The binder, an antibody Fv, covers a surface rich in lysine and arginine on a PemK/MazF family toxin from a Lactobacillaceae type II toxin-antitoxin system. This surface joins the toxin's N-terminal loop, a helical patch with both charged and nonpolar side chains, and a strand toward the C-terminus. All structures and changes in binding described here are computed predictions, not measurements.

Target sequence: MNGTNQYIPRKGDIVLINFNPSAGREIQKYRPALVVSNQKYARLTKLALVCPITHTANNRMTALGLLIKIKTPKVDGYINPLQFHTFDYVRRDMRQVGAVDKQILDQTLQVINDVVNANEV

Starting design: VH: QVQLVQSGAEVKKPGSSVKVSCKASGGSFSKSDIHWVRQAPGQGLEWMGGIYLVFRAADYNQRFKGRVTITADESTSTAYMELSSLRSEDTAVYYCARTKSTENDDEVIAYWGQGTLVTVSS VL: DIVMTQTPLSLSVTPGQPASISCRSSQSLHYPGRDDDLHWYLQKPGQSPQLLIYFVSKRASGVPDRFSGSGSGTDFTLKISRVEAEDVGVYYCMQDYSDPPTFGQGTKLEIK

Predicted starting complex, target first:
């Protein structure tokens, strides 16, 4: 598609990303993810922080707010903020397919903040 | 109230450098983005680069390839743009501009300085 | 670079009449589920540019409601429902979808 290499990820984007860009014709696997880093981070670093979106239901974790259910026209599943990654979005052929509402984004960011900034020693 | 006040007009010779200052007031300087945009006489607007102060890092338009350096001094809330190896086609008004934040940390250039005329002539 | 093409390049309007300015990008500015990354600026004679419209249709603070923006993808429009004398100047569209940000060549609006 024209201009796909010019995409710059923005916070709240739902993307498809190649988790395995290495050699082998059957190992390329595009998976949905939520972008949690902002556009300026992407511009400066050519990286994006993402949370994978999986089909695996975990009712207990979801009830605790640790997995966040989403349903959009193109993506249905659970955002996993407990397993976020940093990817080179050009090298991984990241493509945007949607965005989440502010509430979903804020909930995801709160879980990440809790993981990173836990105060208990 | 966000305000950007730039240094005064300059006349320069080809081959020299110019450094334009941009003093910001209002809002948090250390969390802001400051961009530089120029306008040659009778011409449109051209983005030169910007500095993202939250990351203390600058990004540049490749057209200027190594001739532009953008810096900031947080203690004085002042951004600077230095353009080296000046040519006559660098004669322009140079604007600094600051973003405002919108939803989900999206940014848009919203506040502009008064502009600084740089004239390059022998 | 994304090329932004404005039409017309010059516009002469009788006060009280509507005006319309077109902006076309060389590639899509669309983020699915978001507003497109297209903004409008006005540069009044002898002044710095000022933000009018951001993300296609959102009016900046202090911008009268006679200004409106619309469009998607590659085609965008700025409309002024009733042109006033204070509206004279050069109008620029701008994309921030991809590096580098780029502006249209400008549309000069004059009063007849």
């Amino acid at each position: 598609m024209n201009g796909t290499n010019q995409y710059i990820p923005r916070k709240g984007d739902i993307v498809l990303i190649n988790f395995n860009p290495s050699a082998g014709r059957e190992i390329q696997k595009y998976r949905p993810a939520l972008v949690v880093s902002n556009q300026k981070y992407a511009r400066l670093t050519k990286l994006a922080l993402v949370c994978p979106i999986t089909h695996t239901a975990n009712n207990r974790m979801t009830a605790l707010g640790l997995l966040i259910k989403i349903k959009t026209p193109k993506v249905d599943g659970y955002i996993n903020p407990l397993q976020f990654h940093t990817f080179d979005y050009v090298r991984r052929d990241m493509r945007q397919v949607g965005a989440v509402d502010k509430q979903i984004l804020d909930q995801t960011l709160q879980v990440i903040n809790d993981v990173v900034n836990a105060n208990e020693v | 109230q966000v305000q950007l006040v730039q240094s005064g007009a300059e006349v320069k010779k080809p081959g020299s450098s110019v450094k334009v200052s941009c003093k910001a007031s209002g809002g948090s300087f250390s969390k802001s983005d400051i961009h530089w945009v120029r306008q040659a006489p009778g011409q449109g607007l051209e983005w030169m680069g910007g500095i993202y102060l939250v990351f203390r890092a600058a990004d540049y338009n490749q057209r200027f390839k190594g001739r532009v350096t953008i810096t900031a001094d947080e203690s004085t809330s002042t951004a600077y743009m230095e353009l080296s190896s000046l040519r006559s086609e660098d004669t322009a008004v140079y604007y600094c501009a600051r973003t405002k934040s919108t939803e989900n940390d999206d940014e848009v250039i919203a506040y502009w300085g008064q502009g600084t005329l740089v004239t390059v002539s022998s | 670079d994304i090329v932004m093409t404005q039409t017309p390049l010059s516009l002469s309007v009788t006060p009280g009449q509507p005006a319309s300015i077109s902006c076309r990008s060389s590639q899509s500015l669309h983020y699915p589920g978001r507003d497109d990354d297209l903004h409008w600026y006005l540069q009044k004679p002898g002044q710095s540019p000022q933000l009018l419209i951001y993300f296609v249709s959102k009016r900046a603070s202090g911008v009268p409601d006679r200004f409106s923006g619309s469009g998607s993808g590659t085609d965008f429009t700025l409309k002024i429902s009733r042109v006033e004398a204070e509206d004279v100047g050069v109008y620029y569209c701008m994309q921030d979808y991809s590096d580098p940000p780029t502006f249209g060549q400008g549309t000069k609006l004059e009063i007849k």

HC and LC mark the binder's heavy and light chains, each numbered sequentially rather than by an antibody scheme. At the start, CDR-H2 lies against target Lys40, Tyr41 and Leu44, while CDR-L1 spans the N-terminal loop and the strand around target Gln96. Acidic residues from both chains pair with target Arg10, Lys11, Lys40 and Arg43. Each mutant is made from the running best and compared with it.

## Mutant 1: HC F55W

The swap HC F55W in CDR-H2 weakens the modelled interaction. HC Phe55 rests against target Lys40, Tyr41 and Leu44, whereas the tryptophan mutant cannot be placed reliably. The larger indole may fit this helical patch less well than a single ring does. Phenylalanine stays.

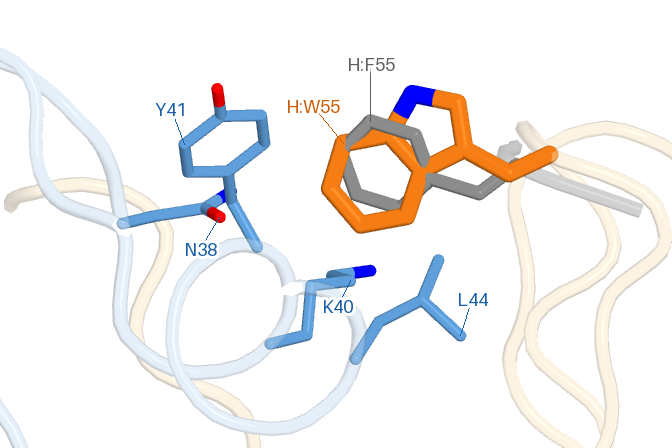
HC F55W with target Asn38, Lys40, Tyr41 and Leu44, showing the old side chain in gray, the new one in orange and target residues in blue. The close-ups each come from a single predicted structure, whose polar contacts are dashed; the text follows the consensus of the predictions, so the two can differ.

## Mutant 2: LC R34Y

With LC R34Y in CDR-L1, the modelled interaction gets much weaker. Although close to the like charge of target Arg10, LC Arg34 forms a salt bridge with target Asp13, hydrogen-bonds to the backbone of target Lys11 and lies against target Ala99. The mutant's pose is uncertain, but a neutral tyrosine cannot replace the salt bridge, which plausibly contributes to the loss. Arginine is retained.

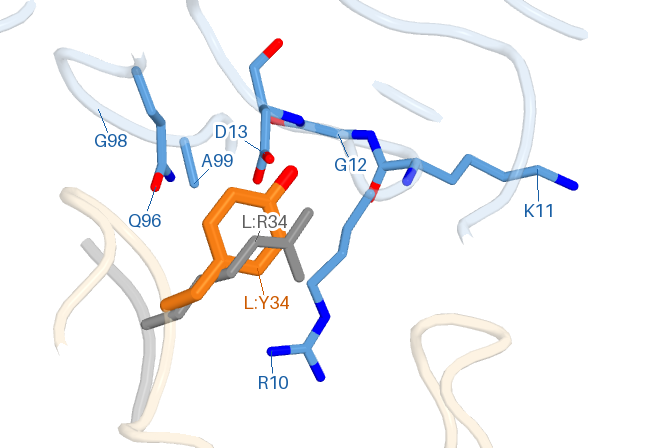
LC R34Y, overlaid on the earlier design's pose, with target Arg10, Lys11, Asp13 and Ala99 among the residues drawn.

## Mutant 3: HC V54W

HC V54W, in CDR-H2, makes the modelled interaction far weaker and is discarded. HC Val54 only grazes target Lys40, so lost contacts hardly explain the result, and the mutant has no dependable pose to inspect. Tryptophan may crowd the interface or distort the loop.

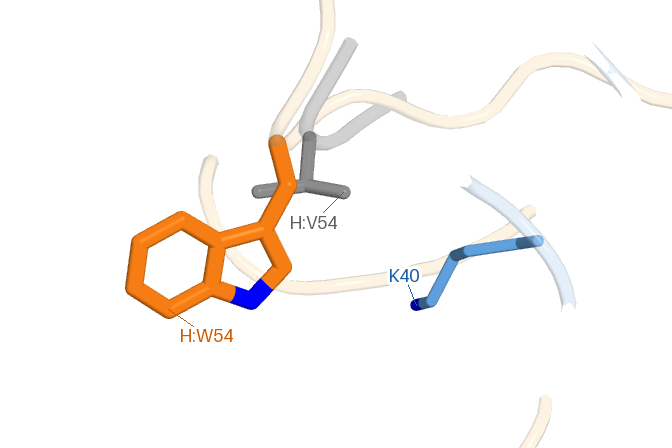
HC V54W with target Lys40.

## Mutant 4: HC Y52I

A much weaker modelled interaction follows HC Y52I in CDR-H2. HC Tyr52 lies against target Lys40 and Leu44, while the placement of isoleucine is unresolved. A short, branched side chain probably cannot cover these residues as a flat ring does, despite being hydrophobic. Tyrosine stays.

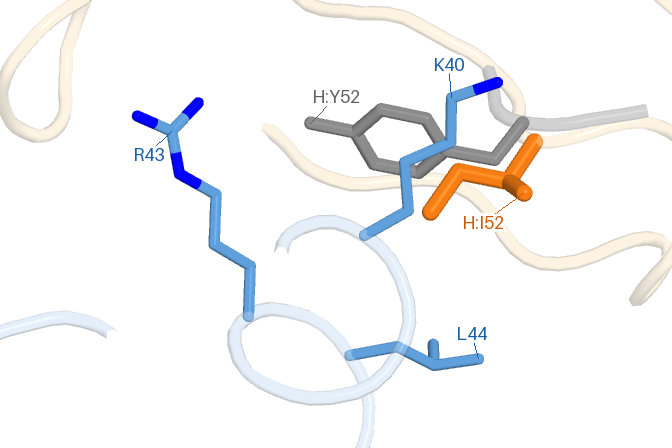
HC Y52I with target Lys40, Arg43 and Leu44.

## Mutant 5: LC S98H

The modelled interaction gets weaker with LC S98H in CDR-L3. LC Ser98 sits against target Gln6 and hydrogen-bonds to its backbone. No trustworthy contacts can be assigned to histidine, but its ring may be too bulky for such a close approach to the target's loop. Serine is kept.

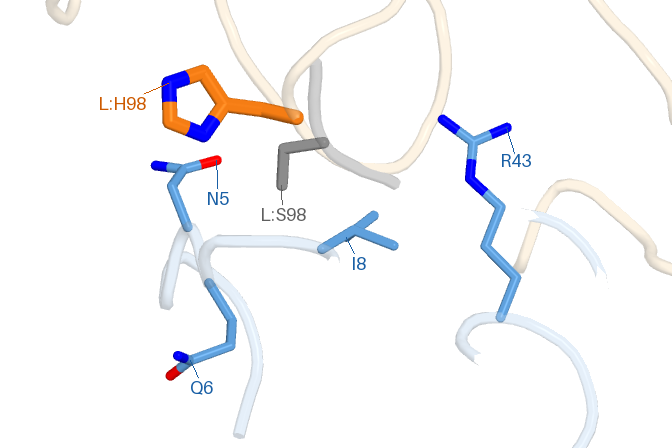
LC S98H with target Asn5, Gln6, Ile8 and Arg43.

## Mutant 6: HC Y52N

HC Y52N greatly weakens the modelled interaction and is dropped. The swap removes the ring that covers target Lys40 and Leu44, and the resulting complex is poorly defined. Asparagine is small and polar, yet fares much like the nonpolar isoleucine, suggesting that the missing ring is their shared problem.

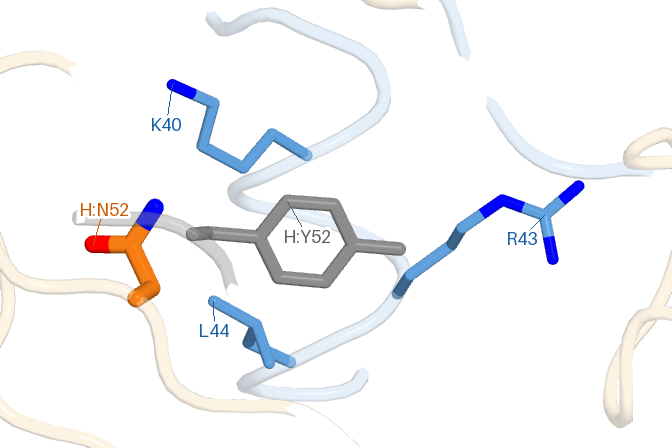
HC Y52N with target Lys40, Arg43 and Leu44.

## Mutant 7: LC F55E

After LC F55E in CDR-L2, the modelled interaction is much weaker. LC Phe55 lies against target Arg10. Glutamate could in principle pair with that arginine, but no reliable arrangement emerges. Target Arg10 already has acidic partners in HC Asp106 and LC Asp37, so an aromatic surface may serve it better than another charge. The starting design remains the running best.

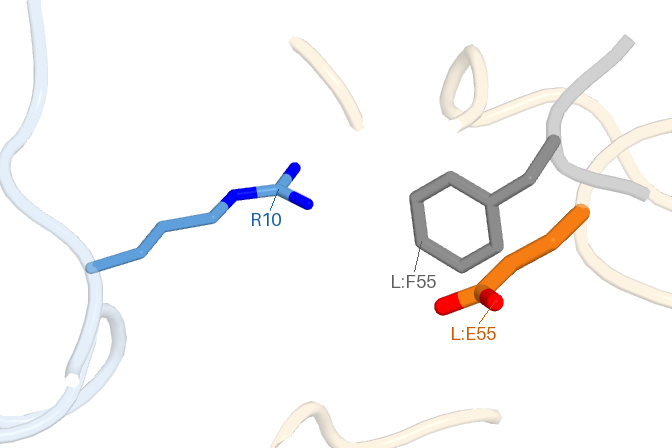
LC F55E with target Arg10.

## Mutant 8: LC P101R

The swap LC P101R in CDR-L3 strengthens the modelled interaction. Proline scarcely reaches target Arg43, whereas arginine lies against it. Elsewhere, HC Asp33 gains packing with target Lys40, while packing is lost between HC Asn104 and target Leu105 and between LC Ser98 and target Gln6.

The new contact brings two positive charges together. Arginines can nevertheless associate through their flat guanidinium groups, and LC Asp96 and Asp99, which pair with target Arg43, may offset the repulsion. Removing proline could also let the loop adjust. This mutant becomes the running best.

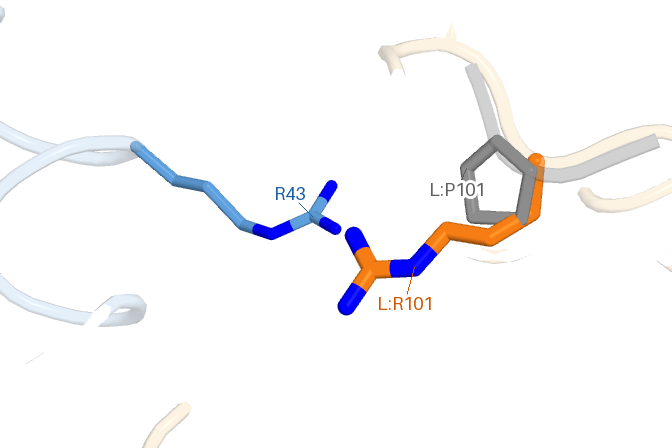
LC P101R with target Arg43.

## Mutant 9: HC Y52E

Made alongside LC Arg101, HC Y52E leaves the modelled interaction far weaker. Tyrosine's packing against target Lys40 and Leu44 gives way to an uncertain pose. A negative charge near the lysine apparently cannot make up for the ring, and a carboxylate is a poor partner for leucine. The swap is not kept.

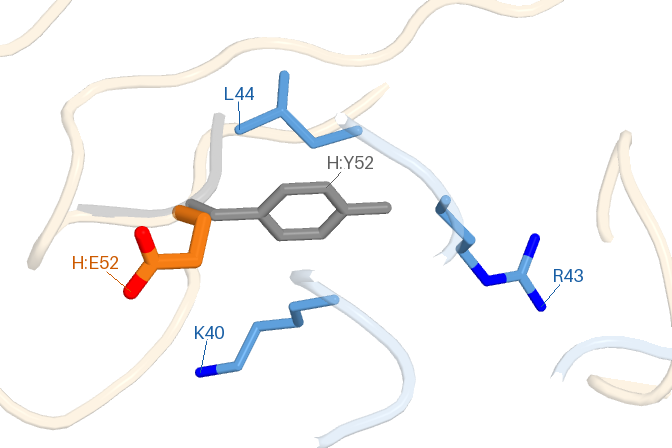
HC Y52E with target Lys40, Arg43 and Leu44.

## Mutant 10: LC Y97D

The modelled interaction is essentially unchanged by LC Y97D in CDR-L3. Tyrosine brushes target Asn5, Tyr7, Ile8, Gln39 and Arg43, and aspartate keeps only faint contact with Ile8, Gln39 and Arg43. LC Ile2 now meets target Asn5, and LC Arg34 settles against target Asp13. However, LC Tyr31 loses its packing with target Arg10 and its hydrogen bonds to target Gln39 and the Ile8 backbone. These shifts may cancel out, and the running best keeps tyrosine.

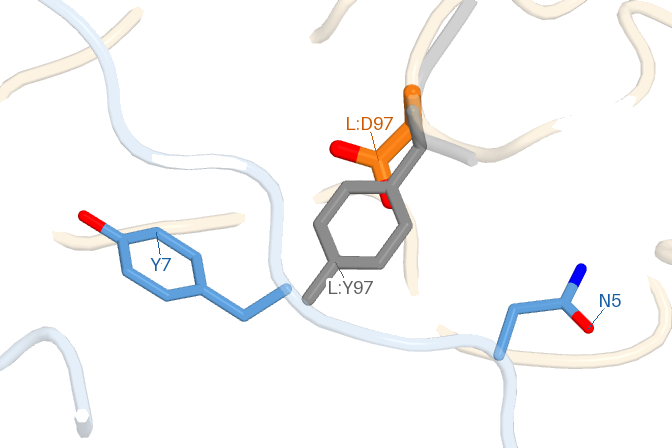
LC Y97D with target Asn5 and Tyr7.

## Mutant 11: HC D59E

With HC D59E in CDR-H2, the modelled interaction stays about the same. Aspartate sits at the fringe of target Arg43 and Leu44. Glutamate, one methylene longer, reaches far enough to lie against Arg43 but forms no salt bridge, which may be why the added contact brings no clear benefit. Aspartate remains.

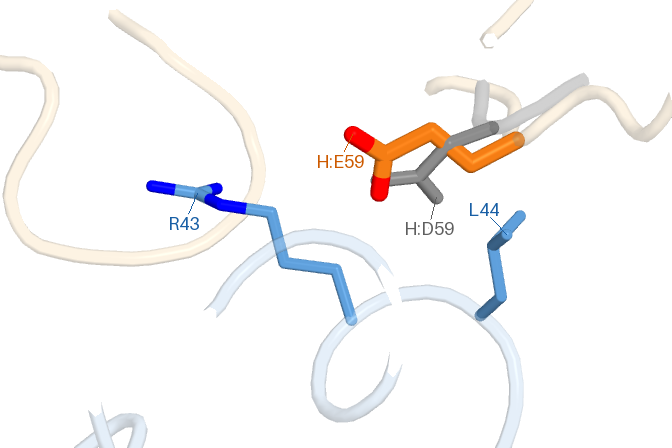
HC D59E with target Arg43 and Leu44.

## Mutant 12: HC Y52F

HC Y52F gives a weaker modelled interaction. Phenylalanine preserves the packing with target Lys40 and Leu44 and adds contact with target Arg43, so the contacts do not explain the decline. The loss is smaller than with isoleucine, asparagine or glutamate. This suggests that the ring does much of the work and that the hydroxyl also contributes, although no hydrogen bond from it to the target is seen. Tyrosine is retained.

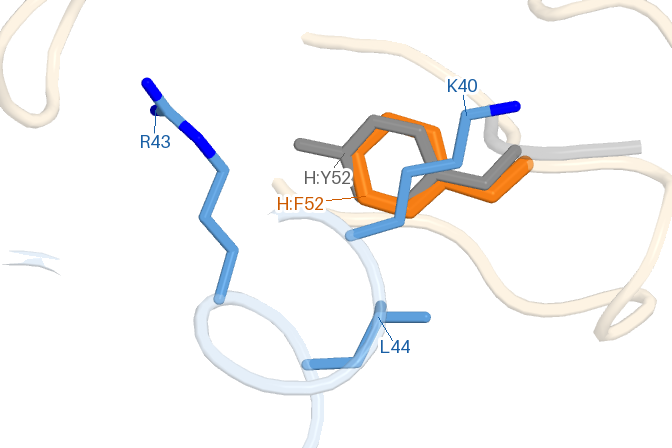
HC Y52F with target Lys40, Arg43 and Leu44.

## Mutant 13: HC D105G

The swap HC D105G in CDR-H3 makes little difference to the modelled interaction. HC Asp105 has no persistent target contact in the running best, and glycine makes none either. The aspartate does pair with target Lys11 in the starting design, but that salt bridge appears dispensable. The swap is not carried forward.

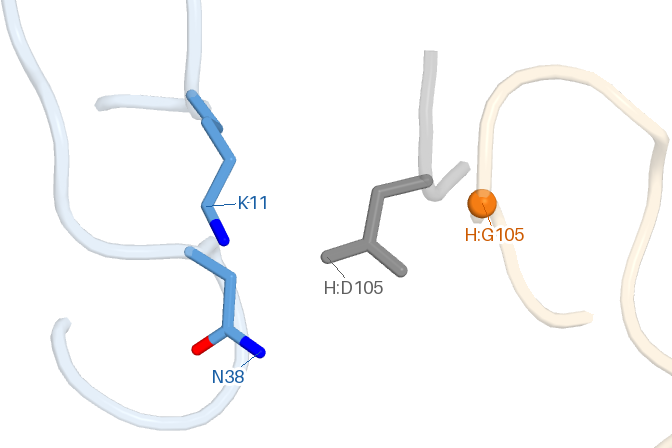
HC D105G with target Lys11 and Asn38.

## Mutant 14: LC P32T

With LC P32T in CDR-L1, the modelled interaction gets stronger. Both residues hydrogen-bond through their backbone to target Gln96, but proline lies against Gln96 itself, whereas threonine rests on target Val97 and Gly98. The backbone of LC Asp35 gains a hydrogen bond to target Arg10, and HC Asn104 regains contact with target Leu105. Meanwhile, HC Asp33 loses its packing with target Lys40, and LC Tyr31 its hydrogen bond to target Gln39. Freed from the proline ring, the loop may fit the strand better. This mutant becomes the running best.

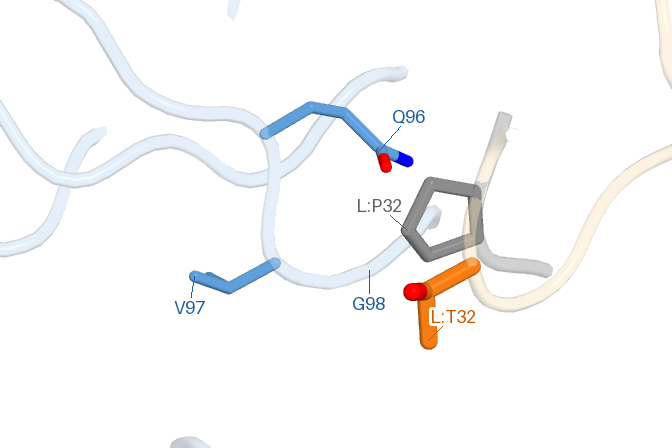
LC P32T with target Gln96, Val97 and Gly98.

## The resulting design and the target's preferences

The best design overall carries LC P101R and LC P32T. Its modelled interaction is much stronger than that of the starting design, and its interface is predicted with moderate confidence.

Final design: VH: QVQLVQSGAEVKKPGSSVKVSCKASGGSFSKSDIHWVRQAPGQGLEWMGGIYLVFRAADYNQRFKGRVTITADESTSTAYMELSSLRSEDTAVYYCARTKSTENDDEVIAYWGQGTLVTVSS VL: DIVMTQTPLSLSVTPGQPASISCRSSQSLHYTGRDDDLHWYLQKPGQSPQLLIYFVSKRASGVPDRFSGSGSGTDFTLKISRVEAEDVGVYYCMQDYSDPRTFGQGTKLEIK

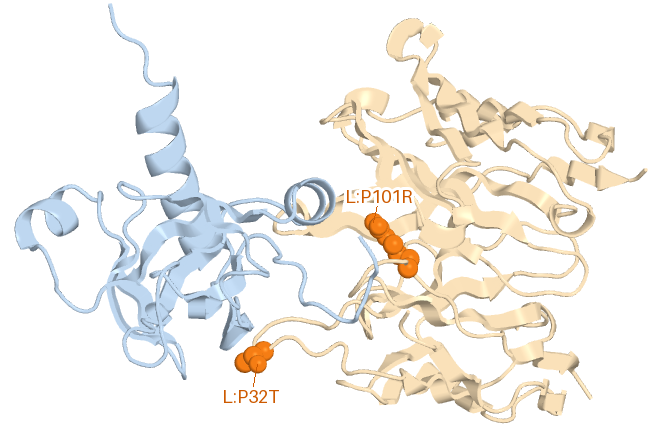
The whole final complex, with the target in pale blue, the binder in pale orange and side chains that differ from the start as orange spheres.

The predictions favor a binder that meets this basic surface with both aromatic rings and acidic side chains. The patch around target Lys40 and Leu44 prefers tyrosine at HC 52 and phenylalanine at HC 55, while target Arg10 prefers phenylalanine to glutamate at LC 55. Salt bridges run from HC Asp33 and Glu107 to target Lys40, from HC Asp106 and LC Asp37 to target Arg10, and from LC Asp96 and Asp99 to target Arg43, although no swap tests them.

Positive charge also has a place, with arginine favored at LC 34, beside target Asp13, and at LC 101, against target Arg43. Threonine is preferred to proline at LC 32, along the target's strand. Swaps at the lightly engaged HC 59, HC 105 and LC 97 change little. The predictions argue against removing the ring or hydroxyl of HC Tyr52, replacing LC Arg34 with tyrosine, trading a well-packed aromatic for an acid, or adding bulk at HC 54, HC 55 or LC 98.